The target is a HEPN domain-containing protein.

Target sequence: MPIVKAKSEENIIAANLLVDNGKLASSIHCLYYSCFQLSKYVLAHYEGFSYDIQDRETKSVDSHFYISSHISDKLSQKNRFYGIDYNTYHSTLKMLRKRADYSNEEITDRDVARAKDNAEKLNKLLTEKYGIL

Starting nanobody (VHH), numbered sequentially along the chain: EVQLVESGGGLVQPGGSLRLSCTTSTSIFRFFEMGWYRQAPGKQRELVASIGIFGSTNYADSMKGRFTISRDNARNTVFLEMNNLTTEDTAVYYCNALGVDDEGRLLDYWGQGTQVTVSS

Computed backbone of the complex, before any changes:
């Protein structure tokens, strides 16, 4: 298993442990980065954006925007609604992660449930459309 | 608010060509997936072609080889080049902009449409 994919799976495990211990904001942080890492993996192994290409291209542009924009564009080539679905899940996770990391707001169990749902849908979209198991 | 204005429709003979344009006033055009739909009399609106933010294209099977979608982000314009037209291509053609905001909400904008009539 490639290291970036293994790190993505580790972040899912960490998120579950954090929820079990009442660490809700940290759980959302891990869910977001799990999906980010899976997206990097898909681009590198299925779409020709090697990790070296990703590193070079993100020296002067935001890496989160670069990764999400390219994966959604490639999904849209398969079907326009796959790209839209990816962007919906990604944008929701990004918003929840920004609240978890930076806001002075409580993070609720409902916020975690929403983040889990979007992370599961994003993961399923990538694994099914790229045939990853 | 995003407004989409189509142009380039009209009357054309079978075998002819038309180029449709769709222009928007918004500077965020480059962040939308753009699409062309059509609706013939008595039929449901159907996707003709779409183009992603980095130029990845998708075409309905029935349009293969005859229609080309392209975009010019500097001019906030998407195009549909239609060749070898038949009477079955007669329809109102609609421009569509599809995106997602920072909170995961769908942004879905439509033009008023432009008539294409292919008549022998």
């Amino acid at each position: 298993m490639p290291i970036v994919k293994a790190k993505s799976e580790e972040n899912i495990i960490a998120a579950n442990l954090l929820v079990d211990n009442g660490k809700l904001a940290s759980s959302i942080h891990c869910l977001y980065y799990s999906c980010f890492q899976l997206s990097k993996y898909v681009l590198a192994h299925y779409e020709g954006f090697s990790y070296d290409i990703q590193d070079r291209e993100t020296k002067s542009v935001d890496s989160h925007f670069y990764i999400s924009s390219h994966i959604s564009d490639k999904l849209s080539q398969k079907n326009r609604f796959y790209g839209i679905d990816y962007n919906t899940y990604h944008s929701t996770l990004k918003m929840l992660r920004k609240r978890a990391d930076y806001s002075n707001e409580e993070i609720t169990d409902r916020d975690v449930a929403r983040a889990k749902d979007n992370a599961e849908k994003l993961n399923k979209l990538l694994t099914e459309k790229y045939g990853i198991l | 608010e995003v407004q989409l204005v189509e142009s380039g429709g009209g009357l054309v003979q079978p075998g002819g060509s038309l180029r449709l344009s769709c222009t928007t006033s918004t500077s965020i055009f480059r962040f939308f997936e753009m699409g062309w739909y059509r609706q013939a009399p008595g039929k449901q609106r159907e996707l003709v072609a779409s183009i992603g933010i980095f130029g990845s294209t998708n075409y309905a099977d029935s349009m293969k080889g005859r229609f080309t979608i392209s975009r010019d982000n500097a001019r906030n314009t998407v195009f549909l080049e239609m060749n070898n037209l038949t009477t079955e291509d007669t329809a109102v053609y609609y421009c569509n902009a599809l995106g997602v905001d920072d909170e995961g909400r769908l942004l879905d904008y439509w033009g008023q449409g432009t008539q294409v009539t292919v008549s022998s």

Everything said here about structures and binding comes from computational prediction, not measurement.

## Variant 1: E33N, L98Y, G104N

In the starting binder, E33 of CDR1 forms a salt bridge with the target's R80. In CDR3, L98 lies against target residues R80, F81 and I84, while G104 grazes T88, S91 and T92.

The variant underperforms the starting design by a wide margin in silico and cannot be placed reliably on the target. Losing the charge opposite R80 is a plausible cause, though either enlarged CDR3 residue could also be responsible.

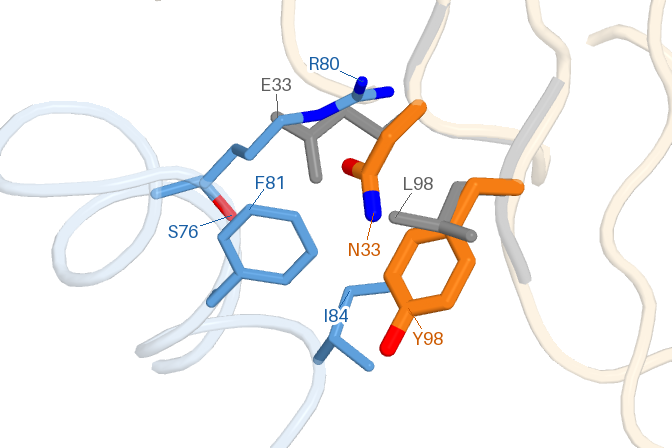
L98Y and E33N overlaid on the starting pose near target S76, R80, F81 and I84, with old side chains gray, new ones orange and target residues blue. Throughout, dashed lines are the polar contacts of just the one model drawn; the discussion ignores those that don't recur across predictions.

## Variant 2: N58F

The binder's N58, in CDR2, hydrogen bonds to the target backbone at Q77 and K78.

In silico, this mutation heavily underperforms the parent, which is still the starting design, and leaves the binding mode uncertain. A phenyl ring cannot make those hydrogen bonds, and this particular parent may depend on them.

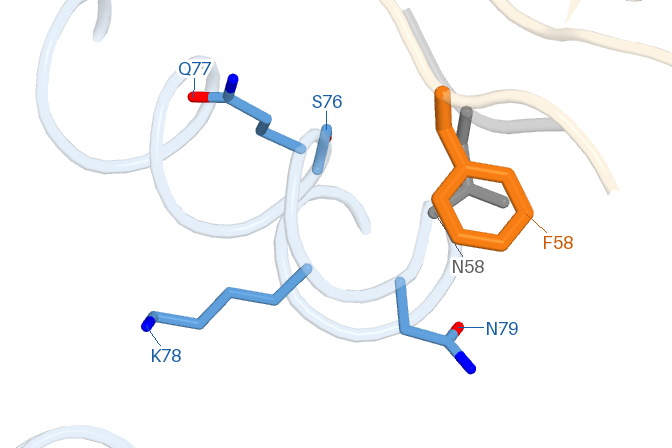
N58F beside target S76, Q77, K78 and N79.

## Variant 3: G35E, L98S, D102I

G35 of CDR1 sits just within reach of the target's R80. In CDR3, L98 covers target R80, F81 and I84, and D102 brushes S91 and M95.

The combination underperforms badly in silico, with no dependable model of the complex. Serine gives up leucine's nonpolar surface, and glutamate may not fit where glycine was, but the mutations cannot be judged separately.

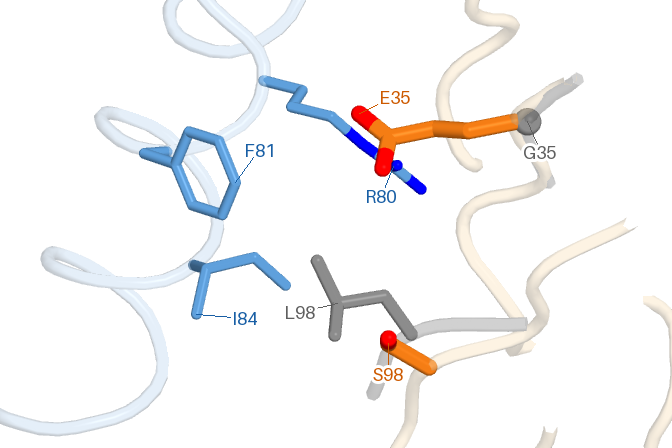
L98S and G35E overlaid on the parent's pose, with target R80, F81 and I84.

## Variant 4: I53N, S56N, N96W

In CDR2, I53 rests on the target's S69 and bonds to D73 through its backbone, while S56 hydrogen bonds to D73 and contacts Q77. N96 of CDR3 hydrogen bonds to target R80.

This variant also underperforms the parent severely in silico, and its position on the target is unresolved. Tryptophan may crowd the site around R80, or the asparagines may disturb the fit of CDR2 against D73.

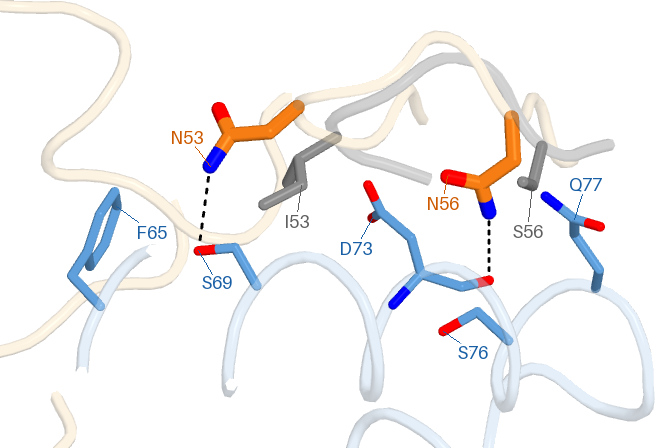
S56N and I53N near target F65, S69, D73, S76 and Q77.

## Variant 5: F54N

The ring of F54, in CDR2, lies across the target's helical residues S69, H70 and D73, and its backbone hydrogen bonds to D73.

With this mutation alone, the design underperforms sharply in silico and no trustworthy pose emerges. Asparagine retains the backbone groups, so the likely loss is the broad aromatic face that covers the helix.

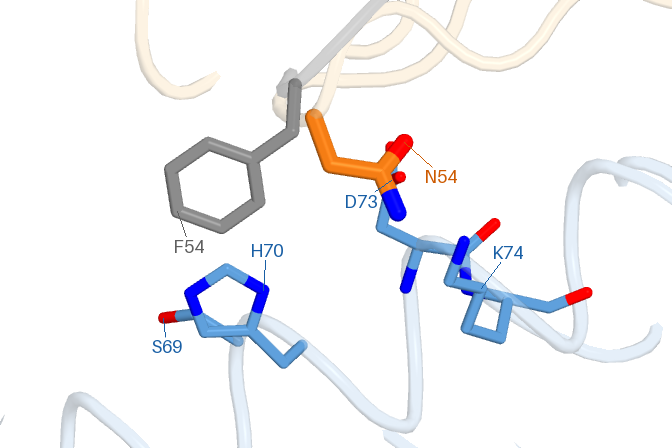
F54N overlaid on the parent's pose, facing target S69, H70, D73 and K74.

## Variant 6: D101E, D102T, L106D

All of these positions are in CDR3. D101 makes a backbone hydrogen bond to the target's S91, D102 skims S91 and M95, and L106 lightly contacts I84.

Together the mutations underperform by a large margin in silico, without a credible docking arrangement. A charge beside the target's nonpolar I84 could be costly, as could a change in loop shape.

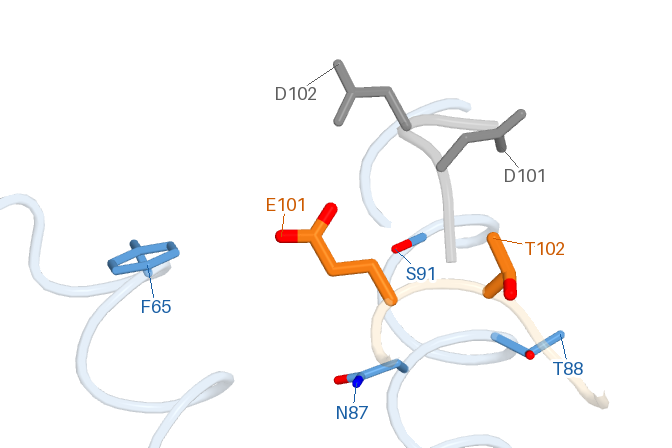
D101E and D102T overlaid on the parent's pose, with target F65, N87, T88 and S91.

## Variant 7: F32N

F32, in CDR1, has no consistent contact with the target.

The variant outperforms the parent in silico and replaces it. N32 hydrogen bonds to the target's N87 and to the backbone of G83, and rests against I84. Elsewhere, binder I53 gains contact with target D73, while F31 leaves target F65, and L47 and S50 stop packing against target R80. The gain probably comes from a small amide finding polar partners that the ring could not use.

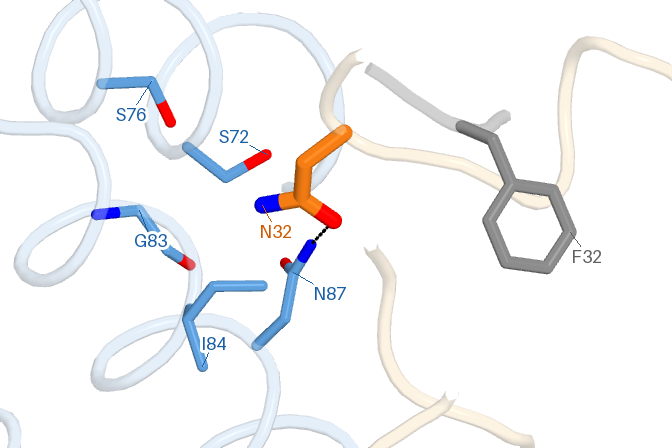
F32N, with the earlier binder overlaid on the new pose, near target S72, S76, G83, I84 and N87.

## Variant 8: N32F, G104Y

The new parent's N32 engages target G83, I84 and N87. G104, in CDR3, only skirts target T88, S91 and T92.

In silico the pair greatly underperforms, and the complex is no longer modelled with confidence. The reversion removes the amide's hydrogen bonds, but the starting design has a defined pose with F32. This variant differs from that design only by G104Y, suggesting that tyrosine is too bulky here or that the loop needs glycine's flexibility.

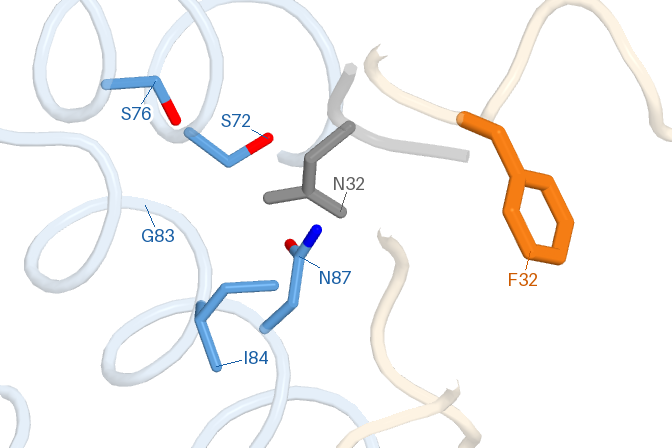
N32F overlaid on the parent's pose, with target S72, S76, G83, I84 and N87.

## Variant 9: E33Y

The binder's E33 still lies against the target's R80 and pairs with its charge.

Tyrosine at this position underperforms drastically in silico, yielding no reliable pose. Aromatic rings can stack on arginine, but this site appears to favor a compact acid that preserves the salt bridge.

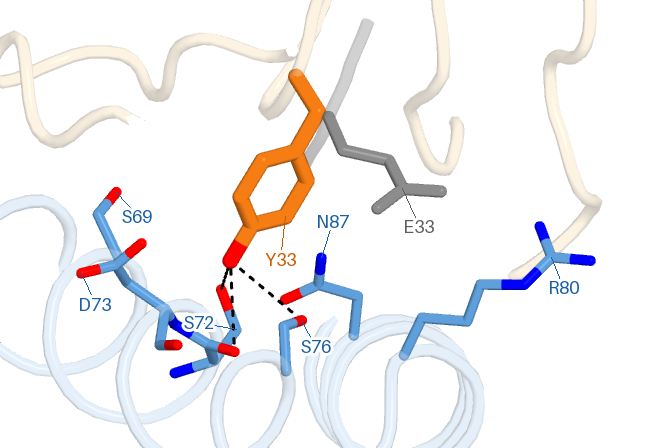
E33Y among target S69, S72, D73, S76, R80 and N87.

## Variant 10: S56N, L106A

In this parent, S56 of CDR2 contacts the target's Q77, and L106 of CDR3 leans on the target's I84.

The result underperforms the parent by far in silico, and its orientation on the target is uncertain. Alanine may leave I84 less covered, while asparagine may be too large for position 56. S56N also appears in variant 4, but neither variant isolates it.

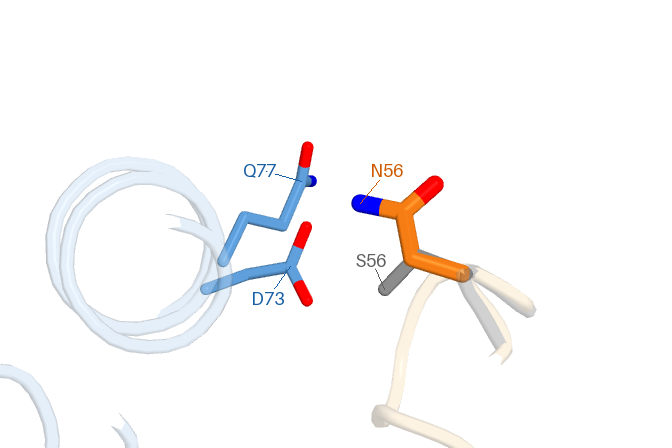
S56N overlaid on the parent's pose beside target D73 and Q77.

## Variant 11: G52N, L98Q, G104N

G52 of CDR2 has a marginal contact with the target's D73. In CDR3, L98 sits on target I84, and G104 grazes T88, S91 and T92.

These mutations strongly underperform in silico, with no convincing placement of the binder. Replacing the glycines could strain their loops, and glutamine puts a polar group against I84. Any of these could account for the result.

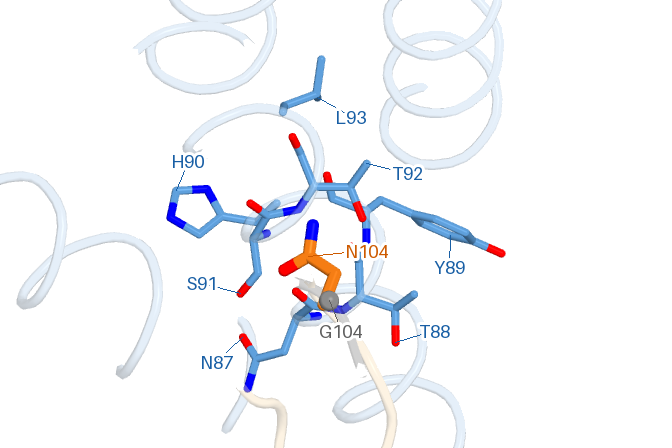
G104N overlaid on the parent's pose, along the target stretch from N87 to L93.

## Variant 12: N96G

N96, at the base of CDR3, now makes only slight contact with the target's R80.

The glycine variant underperforms dramatically in silico and lacks a well-defined pose. So light a contact does not explain this; the side chain may instead help support CDR3.

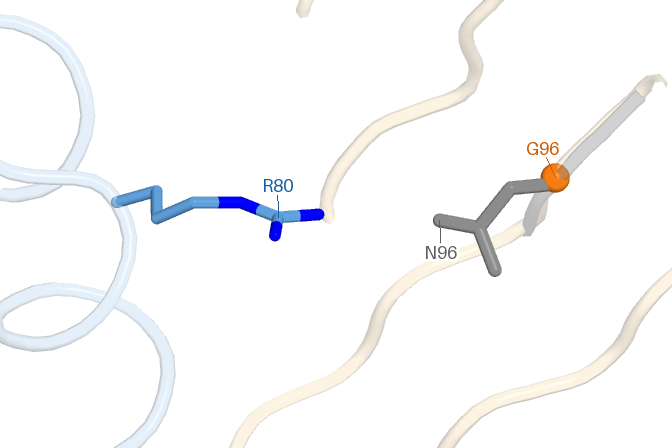
N96G overlaid on the parent's pose next to target R80.

## Variant 13: E33D, F54W, N58F

E33 holds the salt bridge to the target's R80, and F54 covers target S69, H70 and D73. N58 has no persistent target contact in this parent.

This combination outperforms in silico and becomes the parent. D33 keeps the salt bridge, W54 keeps the ring's contacts and adds a hydrogen bond to target S69, and F58 brushes target S76, Q77 and K78. Binder N32 now packs against target N87, and L47 and S50 return to target R80, although D101 loses its bond to target S91.

The indole's added hydrogen bond may help, but no mutation can be credited alone. N58F is tolerated here, unlike in variant 2, perhaps because N58 has already lost its bonds or because the other mutations compensate.

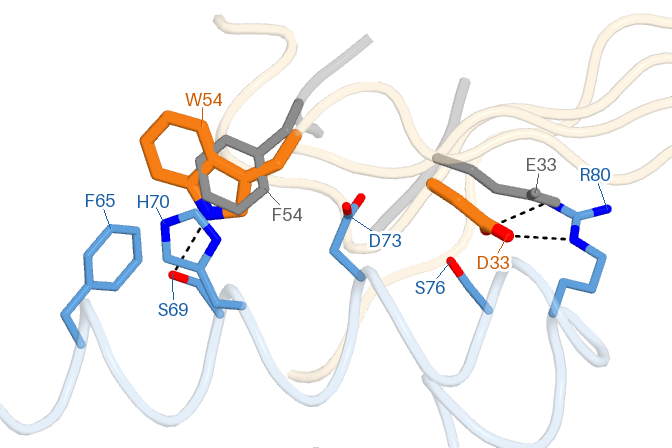
F54W and E33D with target F65, S69, H70, D73, S76 and R80.

## Variant 14: F58L, G99R

F58 of CDR2 lies loosely against target S76, Q77 and K78, and G99 of CDR3 just reaches target I84.

In silico, the variant outperforms its parent, and both mutations are carried forward. L58 settles against the target's Q77 and loop residue N79, and binder S56 gains a hydrogen bond to Q77. R99 finds no stable partner on the target. Meanwhile, N32 gives up its contact with target I84 and its hydrogen bond to N87, and I53 no longer packs on target D73.

Leucine may fit this edge of the site better than a rigid ring, though an indirect effect of R99 remains possible.

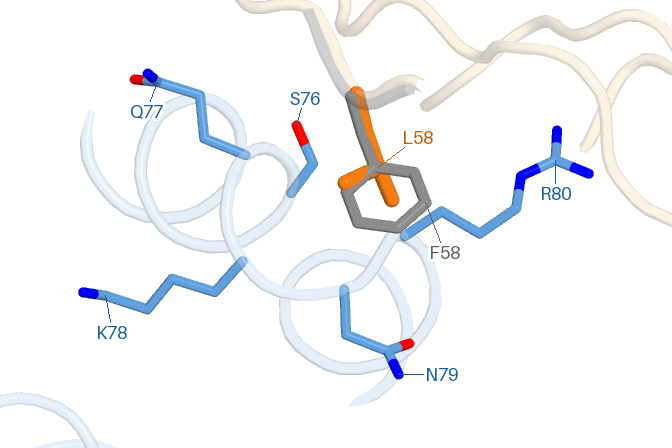
F58L beside target S76, Q77, K78, N79 and R80.

## Variant 15: V100N

V100, in CDR3, nestles against the target's I84 and N87.

The mutation underperforms in silico, less severely than the earlier losses, and the parent is retained. N100 hydrogen bonds to target N87 and T88, and the backbone of binder G104 also bonds to T88. However, position 100 no longer covers I84, N32 stops packing on target N87, and S56 loses its bond to target Q77. The new hydrogen bonds apparently do not make up for these losses.

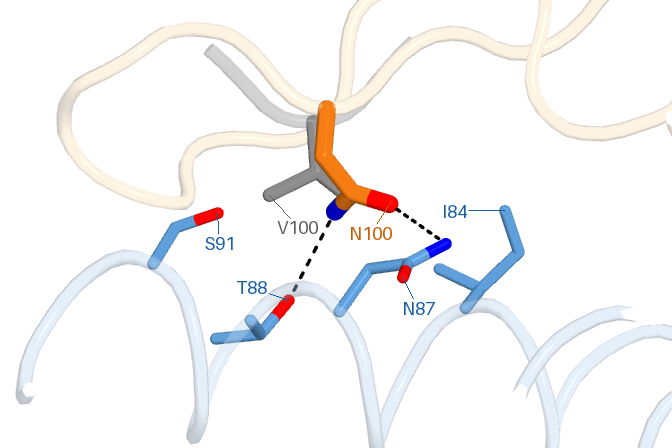
V100N near target I84, N87, T88 and S91.

## What the target favors

The best design is variant 14, which carries F32N, E33D, F54W, N58L and G99R relative to the start. It far outperforms the starting design in silico, and its interface is predicted with confidence.

Final sequence: EVQLVESGGGLVQPGGSLRLSCTTSTSIFRFNDMGWYRQAPGKQRELVASIGIWGSTLYADSMKGRFTISRDNARNTVFLEMNNLTTEDTAVYYCNALRVDDEGRLLDYWGQGTQVTVSS

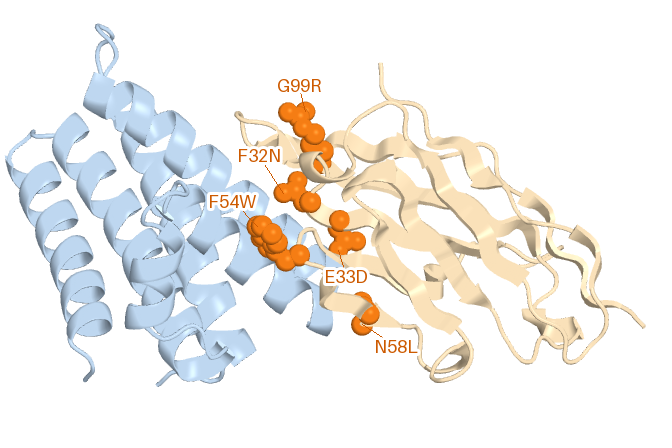
The final complex, with the target pale blue, the binder pale orange and side chains that differ from the start shown as orange spheres.

The predictions favor a binder that surrounds the target's R80. An acid at position 33 supplies the salt bridge, Y37 and N96 provide hydrogen bonds, and L47, S50 and L98 pack around the arginine.

Against the target's S69, H70 and D73, they favor a large aromatic at binder position 54, with the CDR2 backbone and S56 bonding to D73. Leucine at 58 suits target Q77 and N79 in the final context. The target's I84 is best covered by nonpolar side chains, here L98, V100 and L106, while asparagine is preferred to phenylalanine at 32, beside target N87.

The predictions disfavor replacing the acid at 33 with tyrosine, trading the ring at 54 for asparagine, removing the side chain at 96, or exchanging valine at 100 for a polar amide. Tyrosine at 104 also looks unfavorable. Replacing S56, L98, L106 or the glycines at 35 and 52 calls for caution, although that evidence comes only from combined mutations.